Designing a minibinder for a Bdellovibrio bacteriovorus protein

A site made of helices beside a beta strand poses two chemical problems at once. Its nonpolar side chains need a partner of matching shape, while its polar groups need replacements for any hydrogen bonds to water that binding takes away. Here the site belongs to the organic solvent tolerance-like N-terminal domain-containing protein of Bdellovibrio bacteriovorus, and the partner is an 80-residue minibinder.

Target sequence: MLFTLPALAKGISSSEANNKALEVLINSAGSIKLEGDVRQDETLSGILSRAMLAAGKGGATIKNDCVFISRDGIYECHLDIQHQIEGVNVGETVIAYETFADVNEVPEKMLIQKVYVSRGH

Starting binder sequence: LSRDVKFSPGFRPVLLKTFDVPDSESGREITFDVAAAVDDKGNMSIQPQQTGPASEETSLEVFKLIFAAVRAAERARAAQ

Predicted structure:
Amino acid sequence: MLFTLPALAKGISSSEANNKALEVLINSAGSIKLEGDVRQDETLSGILSRAMLAAGKGGATIKNDCVFISRDGIYECHLDIQHQIEGVNVGETVIAYETFADVNEVPEKMLIQKVYVSRGH
Amino acid sequence: LSRDVKFSPGFRPVLLKTFDVPDSESGREITFDVAAAVDDKGNMSIQPQQTGPASEETSLEVFKLIFAAVRAAERARAAQ
Repeated sequence: MLFTLPALAKGISSSEANNKALEVLINSAGSIKLEGDVRQDETLSGILSRAMLAAGKGGATIKNDCVFISRDGIYECHLDIQHQIEGVNVGETVIAYETFADVNEVPEKMLIQKVYVSRGH
Repeated sequence: LSRDVKFSPGFRPVLLKTFDVPDSESGREITFDVAAAVDDKGNMSIQPQQTGPASEETSLEVFKLIFAAVRAAERARAAQ
């Protein structure tokens, strides 16, 4: 048994999966139901919109990291938005979410589910 | 690209673009002047500047436009 199939698994589970998952999350933000301990009137669209506004004050870094969980056929993802002033992080929003990936296909058919929001702690 | 923008170490500039969009609430045109960079992992650093307040709907639409533009710029660079 060869040690790994690292190029295929890495290519599918790394930057391509990260970029696709983030694309789907952003484009679906108006239709995504938030879970967890969130304010009654808080929406993913509102959270992303305020992050964009905050970025206008000094910029933001946007990191989306996905890990493929083969047992469940899903990606577990964290979108980390750090608001900055003069290069210093001054605020953070973390959005944890899962995407369903068809185990027989490349992850361009991702579906967003189980979206949780955590704030700067 | 003449805008003087500083990005954190490890981020390579990939985009300097202006988006002019009508605000969904006020109807006024809002200009977003956006500088963006990416690192080796594909993470983004964005520095937007806007000429006035925008609705949440309009702000999200611009975020979608920024994300798409950054991906297109990365694909264009990779094809060189």

No experiments stand behind these structures or binding outcomes; all are computed predictions. Each mutant is made from and compared with the reference, the best design so far, which at first is the starting binder. Mutations are always in the binder.

Imagine a mutant that differs from the reference only by P to S at position 48 and F to Y at position 67. How would its affinity compare? Predicted affinity is roughly unchanged, so the reference stays. On the binder's third strand, S48 gives up proline's packing against target M52, A55 and G56, but its backbone now hydrogen-bonds to A55. In the binder's helix, Y67 keeps target L22 and exchanges contact with E23 and I26 for a hydrogen bond to N19. Gains and losses may cancel.

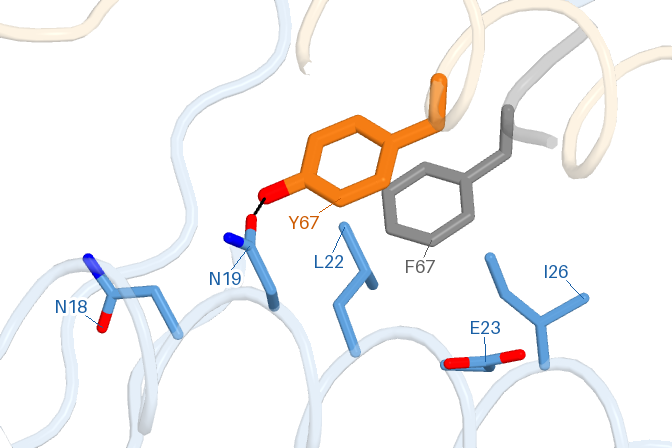
F to Y at position 67, with the old side chain gray, the new one orange and target residues, including N19, L22 and I26, blue. These views use one predicted model apiece and draw its polar contacts as dashes; a bond that most other predictions lack is treated as absent in the text.

Do I to Y at position 46 and S to T at position 59 make this a weaker binder? Yes, it is predicted to be weaker. Strand residue Y46 retains isoleucine's contacts and adds packing against target M52 and A60, while helix residue T59 reaches target M52 as well as S49. These added contacts do not explain the decline.

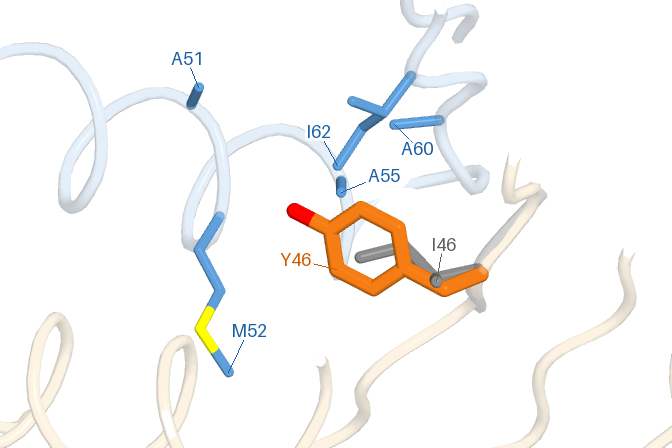
I to Y at position 46, beside target M52, A55, A60 and I62.

With S to T at position 8, Q to L at position 50 and F to K at position 67, would you call the binder stronger or weaker? Weaker, by prediction. T8 and L50 only graze the target. K67 hydrogen-bonds to the backbone of target N19 but loses I26, and binder I46 and I66 lose packing too. Lysine is plausibly a poor substitute for a ring on this partly nonpolar patch.

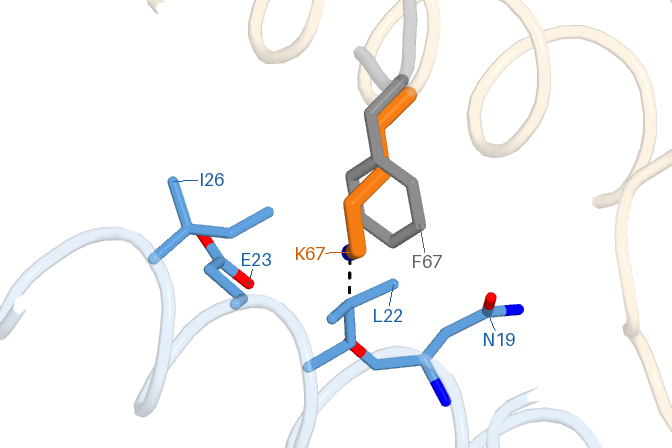
F to K at position 67, beside target N19, L22, E23 and I26.

Suppose a mutant carries F to N at position 11, I to Q at position 46 and L to T at position 60. How would its affinity compare? Predicted affinity is far lower, and no reliable bound arrangement emerges. In the reference, I46 rests against target A55 and I62, and L60 against target A29, S45 and L48. Polar replacements probably suit these largely nonpolar surfaces badly.

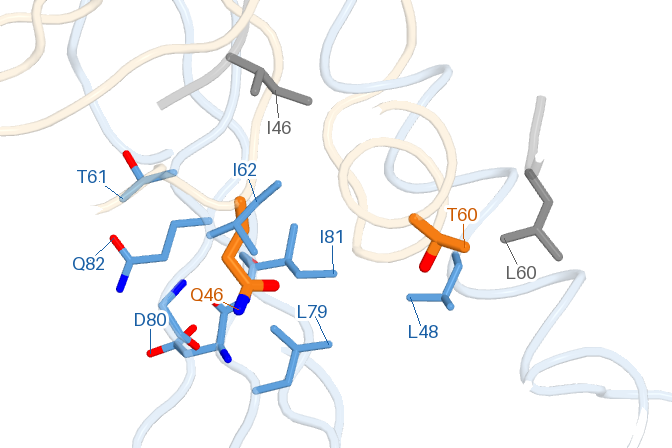
I to Q at position 46 and L to T at position 60, overlaid on the reference pose near target L48, T61 and I62.

Do S to L at position 45, P to V at position 48 and K to N at position 64 weaken binding? Yes, the computed loss is large. L45 remains peripheral, V48 trades contact with target G56 for a backbone hydrogen bond to A55, and N64 keeps target I26 while hydrogen-bonding to N27. Binder F67 also loses target E23. Such modest shifts do not readily explain so large a drop.

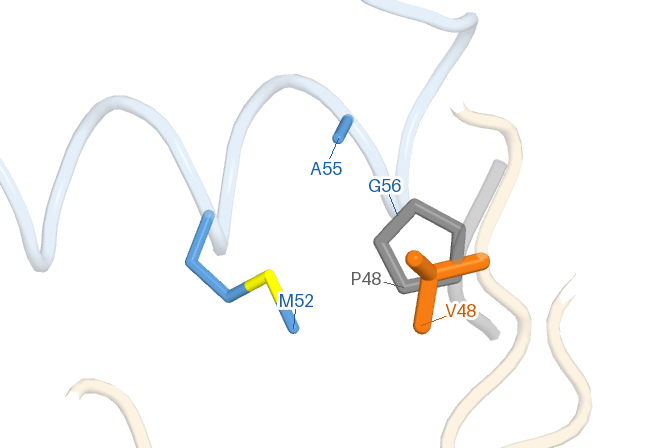
P to V at position 48, beside target M52, A55 and G56.

Would Q to R at position 50, E to D at position 56 and R to D at position 71 give a stronger or weaker binder? The prediction is weaker. The shorter D56 still hydrogen-bonds to target S49 but loses glutamate's salt bridge to target R50, a plausible cost. D71 shifts from target N19 to S15, while binder position 50 stays marginal.

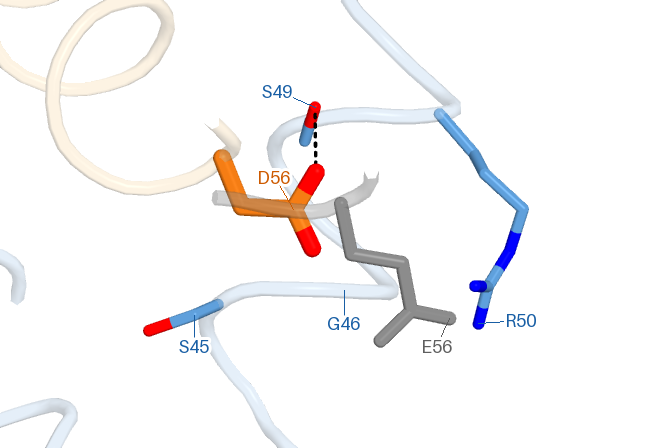
E to D at position 56, beside target G46, S49 and R50.

Picture the reference with M to F at position 44, K to L at position 64 and F to V at position 67. What happens to affinity? It is predicted to fall sharply. F44 meets target L22 in place of I62, and the backbone hydrogen bonds from binder positions 44 and 46 to target I62 and A60 disappear. L64 adds target E23, but V67 loses target I26. Disrupted pairing between the two proteins' strands probably contributes.

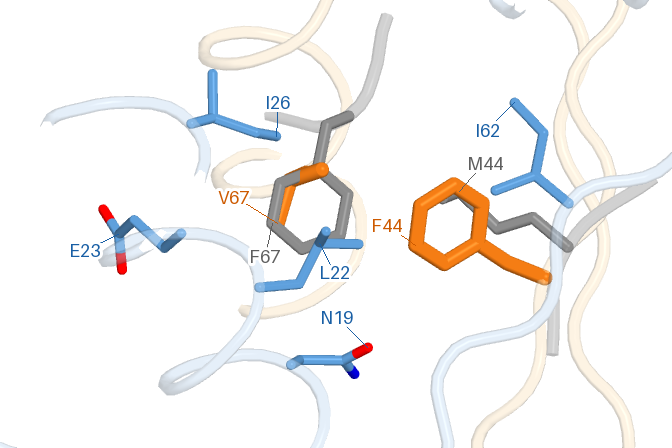
F to V at position 67 and M to F at position 44, near target L22, I26 and I62.

Is binding weakened by F to N at position 32, E to D at position 56 and F to H at position 63? Yes, greatly in the prediction, which finds no dependable pose. In the reference, F32 on the second strand covers target M52, and F63 in the helix touches target I26, L48 and I62. Making both polar likely undermines hydrophobic packing, and shortening E56 may add to the cost.

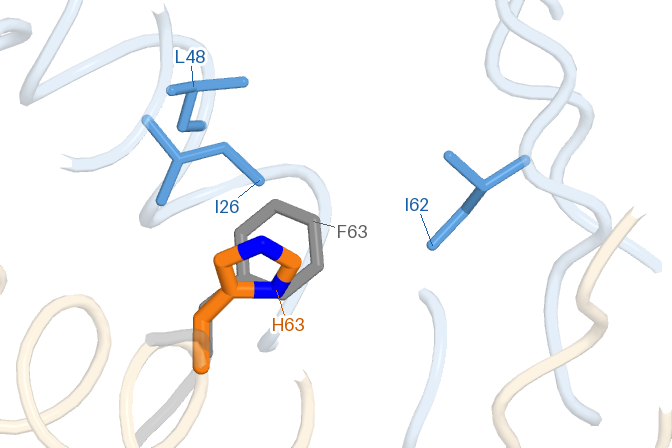
F to H at position 63, overlaid on the reference pose beside target I26, L48 and I62.

Given F to D at position 32, I to V at position 46 and K to H at position 64, would you expect stronger or weaker binding? Much weaker binding is predicted, with the binder's placement uncertain. Aspartate puts a charge where F32 meets target M52, and valine shortens a side chain that reaches target A55 and I62. Either could hurt, as could replacing K64 beside target I26.

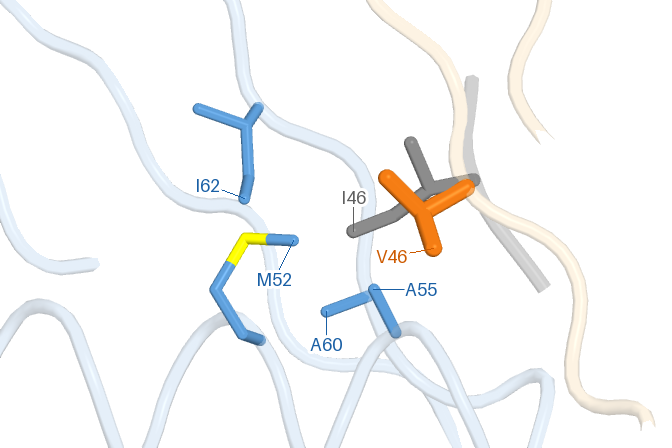
I to V at position 46, beside target M52, A55, A60 and I62.

Imagine E to K at position 56, L to R at position 60 and K to R at position 64 together. How would affinity compare? Computed affinity is far lower, and the complex cannot be modelled with confidence. K56 reverses the charge that pairs with target R50, and R60 brings a charge to the nonpolar patch around target A29 and L48. Repulsion and the cost of burying charge are reasonable suspects.

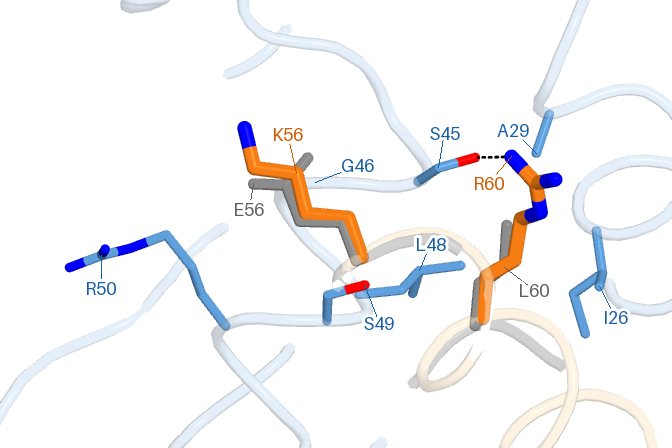
L to R at position 60 and E to K at position 56, near target A29, L48 and R50.

Do M to R at position 44, P to R at position 48 and S to V at position 59 make a weaker binder? Yes, a far weaker one by prediction, with no trustworthy pose. In the reference, M44 lies against target I62, and P48 against target M52, A55 and G56. Neither surface offers arginine an obvious charge partner, which may matter more than the change beside target S49.

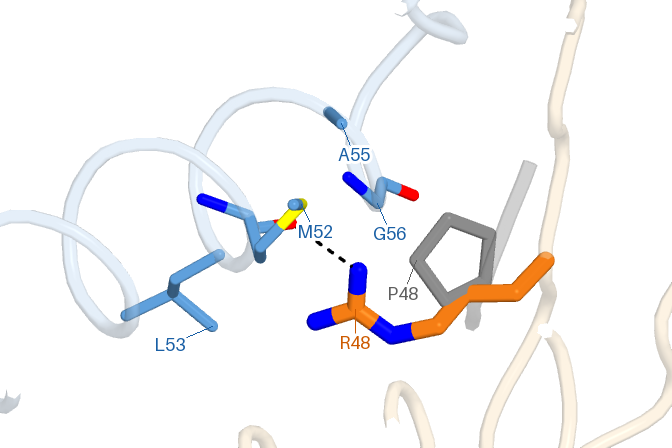
P to R at position 48, beside target M52, L53, A55 and G56.

If F to W at position 11 and S to Y at position 59 were made, would you call the result stronger or weaker? Stronger, as predicted, and this mutant becomes the reference. Where loop residue F11 only brushes target T61, W11 packs against T61 and K63. Y59 keeps target S49 and extends across M52 and L53. Binder N43 also gains a hydrogen bond to the backbone of target N64. Both larger side chains seem to cover additional surface, though their contributions cannot be separated.

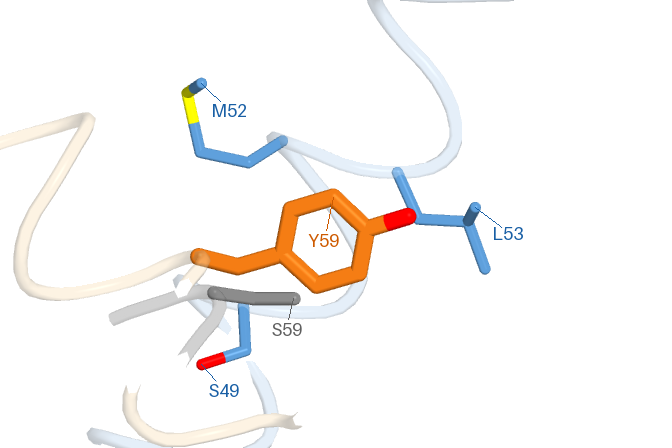
S to Y at position 59, beside target S49, M52 and L53.

Suppose this reference receives M to Q at position 44, I to Y at position 46 and L to A at position 60. How would affinity compare? It is predicted to be far lower. The strand's backbone hydrogen bonds survive, but Q44 loses packing against target I62, and Y46 against target A55. A60 contacts target S45 and S49 but lets go of L48. Backbone pairing apparently needs the support of nonpolar side chains.

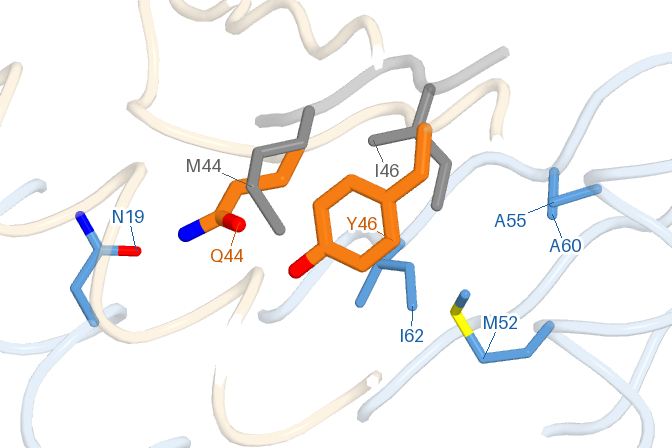
I to Y at position 46 and M to Q at position 44, near target A55, A60 and I62.

Do S to M at position 45 and P to V at position 48 weaken the binder? Yes, modelled binding is weaker. M45 settles against target T61, and V48 again exchanges target G56 for a backbone hydrogen bond to A55. Elsewhere, binder W11 loses target K63, and binder N43 its bond to target N64. Those losses may outweigh the gains.

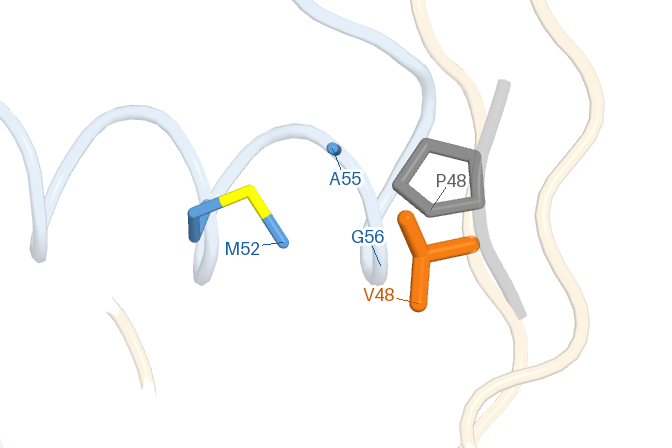
P to V at position 48, with target M52, A55 and G56.

Would K to V at position 41, K to T at position 64 and R to Y at position 75 leave binding stronger or weaker? Weaker, according to the prediction. T64 scarcely reaches target I26, which lysine packs against, and positions 41 and 75 lose their faint contacts with target S15 and E16. Lysine's long hydrocarbon stem may be useful at position 64, though its effect is not isolated.

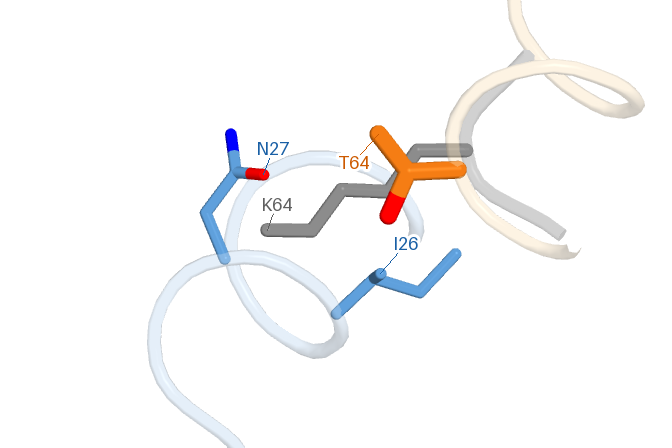
K to T at position 64, beside target I26 and N27.

Picture a mutant with S to E at position 45, P to A at position 48 and L to F at position 60. How would its affinity compare? Predicted affinity is higher, and all three mutations pass into the reference. Whereas L60 in the preceding reference packs only against target L48, F60 also reaches I26, A29 and S45 and makes a backbone hydrogen bond to target S49. E45 rests against target T61. A48 has the backbone NH that proline lacks and hydrogen-bonds to target A55. Fuller packing between the target's helices is a plausible cause, but no mutation can take sole credit.

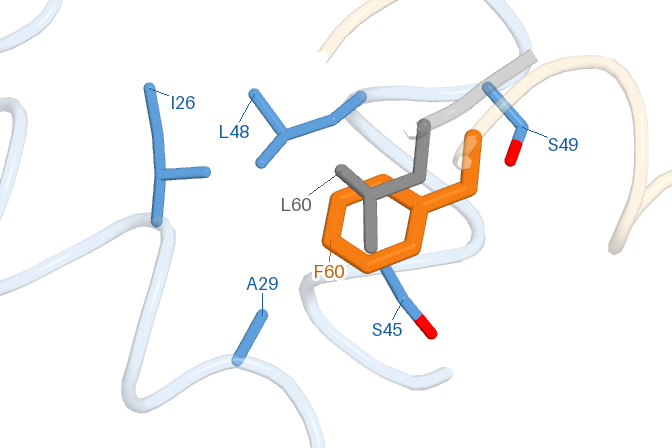
L to F at position 60, beside target I26, A29, S45, L48 and S49.

Do K to L at position 41, M to I at position 44 and F to L at position 67 weaken binding? Yes, predicted binding is much weaker. I44 keeps its backbone bond to target I62 but loses the packing. L67 only skims target L22 and I26, and L41 makes no lasting contact. The replacements at 44 and 67 are still hydrophobic, so shape and reach appear to matter as well.

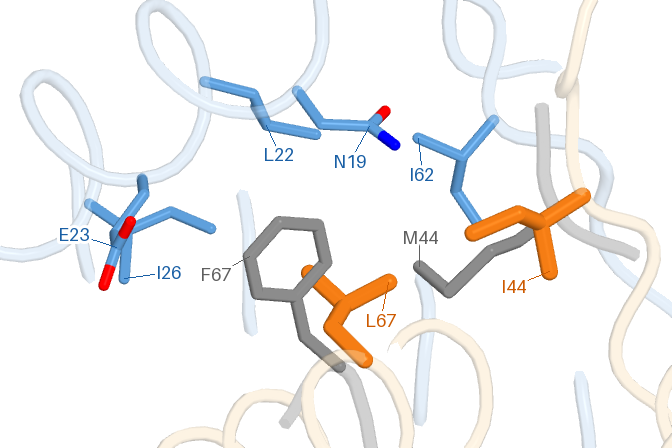
M to I at position 44 and F to L at position 67, near target L22, I26 and I62.

With E to D at position 45, A to E at position 48 and E to R at position 56, is the binder stronger or weaker? It is computed to be weaker. D45 keeps target T61, and E48 adds target M52 and G56. However, R56 loses target G46 and the salt bridge to R50, while binder I46 and V62 lose packing. The charge reversal is a likely contributor.

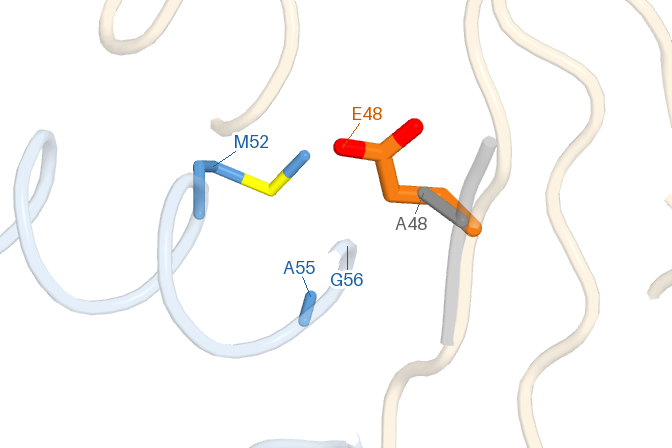
A to E at position 48, beside target M52, A55 and G56.

The best design overall combines F to W at position 11, S to E at position 45, P to A at position 48, S to Y at position 59 and L to F at position 60. It is predicted to bind far better than the starting binder, and its interface is modelled with confidence.

Final binder sequence: LSRDVKFSPGWRPVLLKTFDVPDSESGREITFDVAAAVDDKGNMEIQAQQTGPASEETYFEVFKLIFAAVRAAERARAAQ

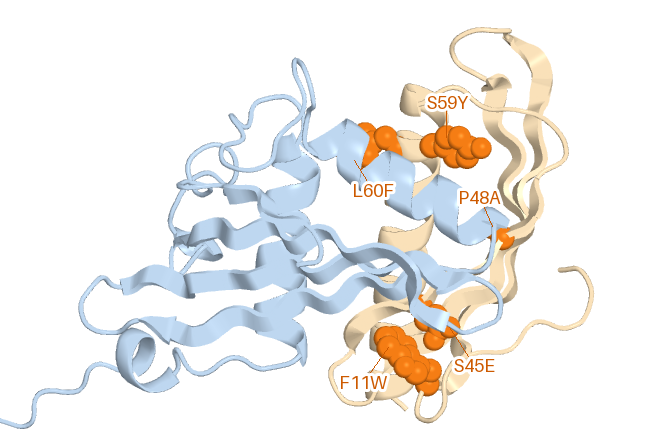
The whole final complex, with the target pale blue, the binder pale orange and side chains that differ from the start as orange spheres.

The predictions favor a binder that pairs a strand with the target's strand and lays a helix against the target's helices. Because every mutant carries several mutations, preferences at single positions remain inferences. On the binder's strand, positions 44, 46 and 48 make backbone hydrogen bonds to target I62, A60 and A55. The favored side chains are methionine at 44, isoleucine at 46 and something small, such as alanine, at 48.

Around that strand, the predictions favor aromatic binder residues: F60 and F63 over target I26 and L48, a ring at 67 against target L22, F32 and Y59 on target M52, and W11 beside target T61 and K63. Glutamate at binder position 56 supplies the charge and reach to pair with target R50. The predictions argue against polar or charged replacements at binder positions 32, 44, 46, 60 and 63, larger residues at 48, loss of the ring at 67, and shortening the side chain or reversing the charge at 56.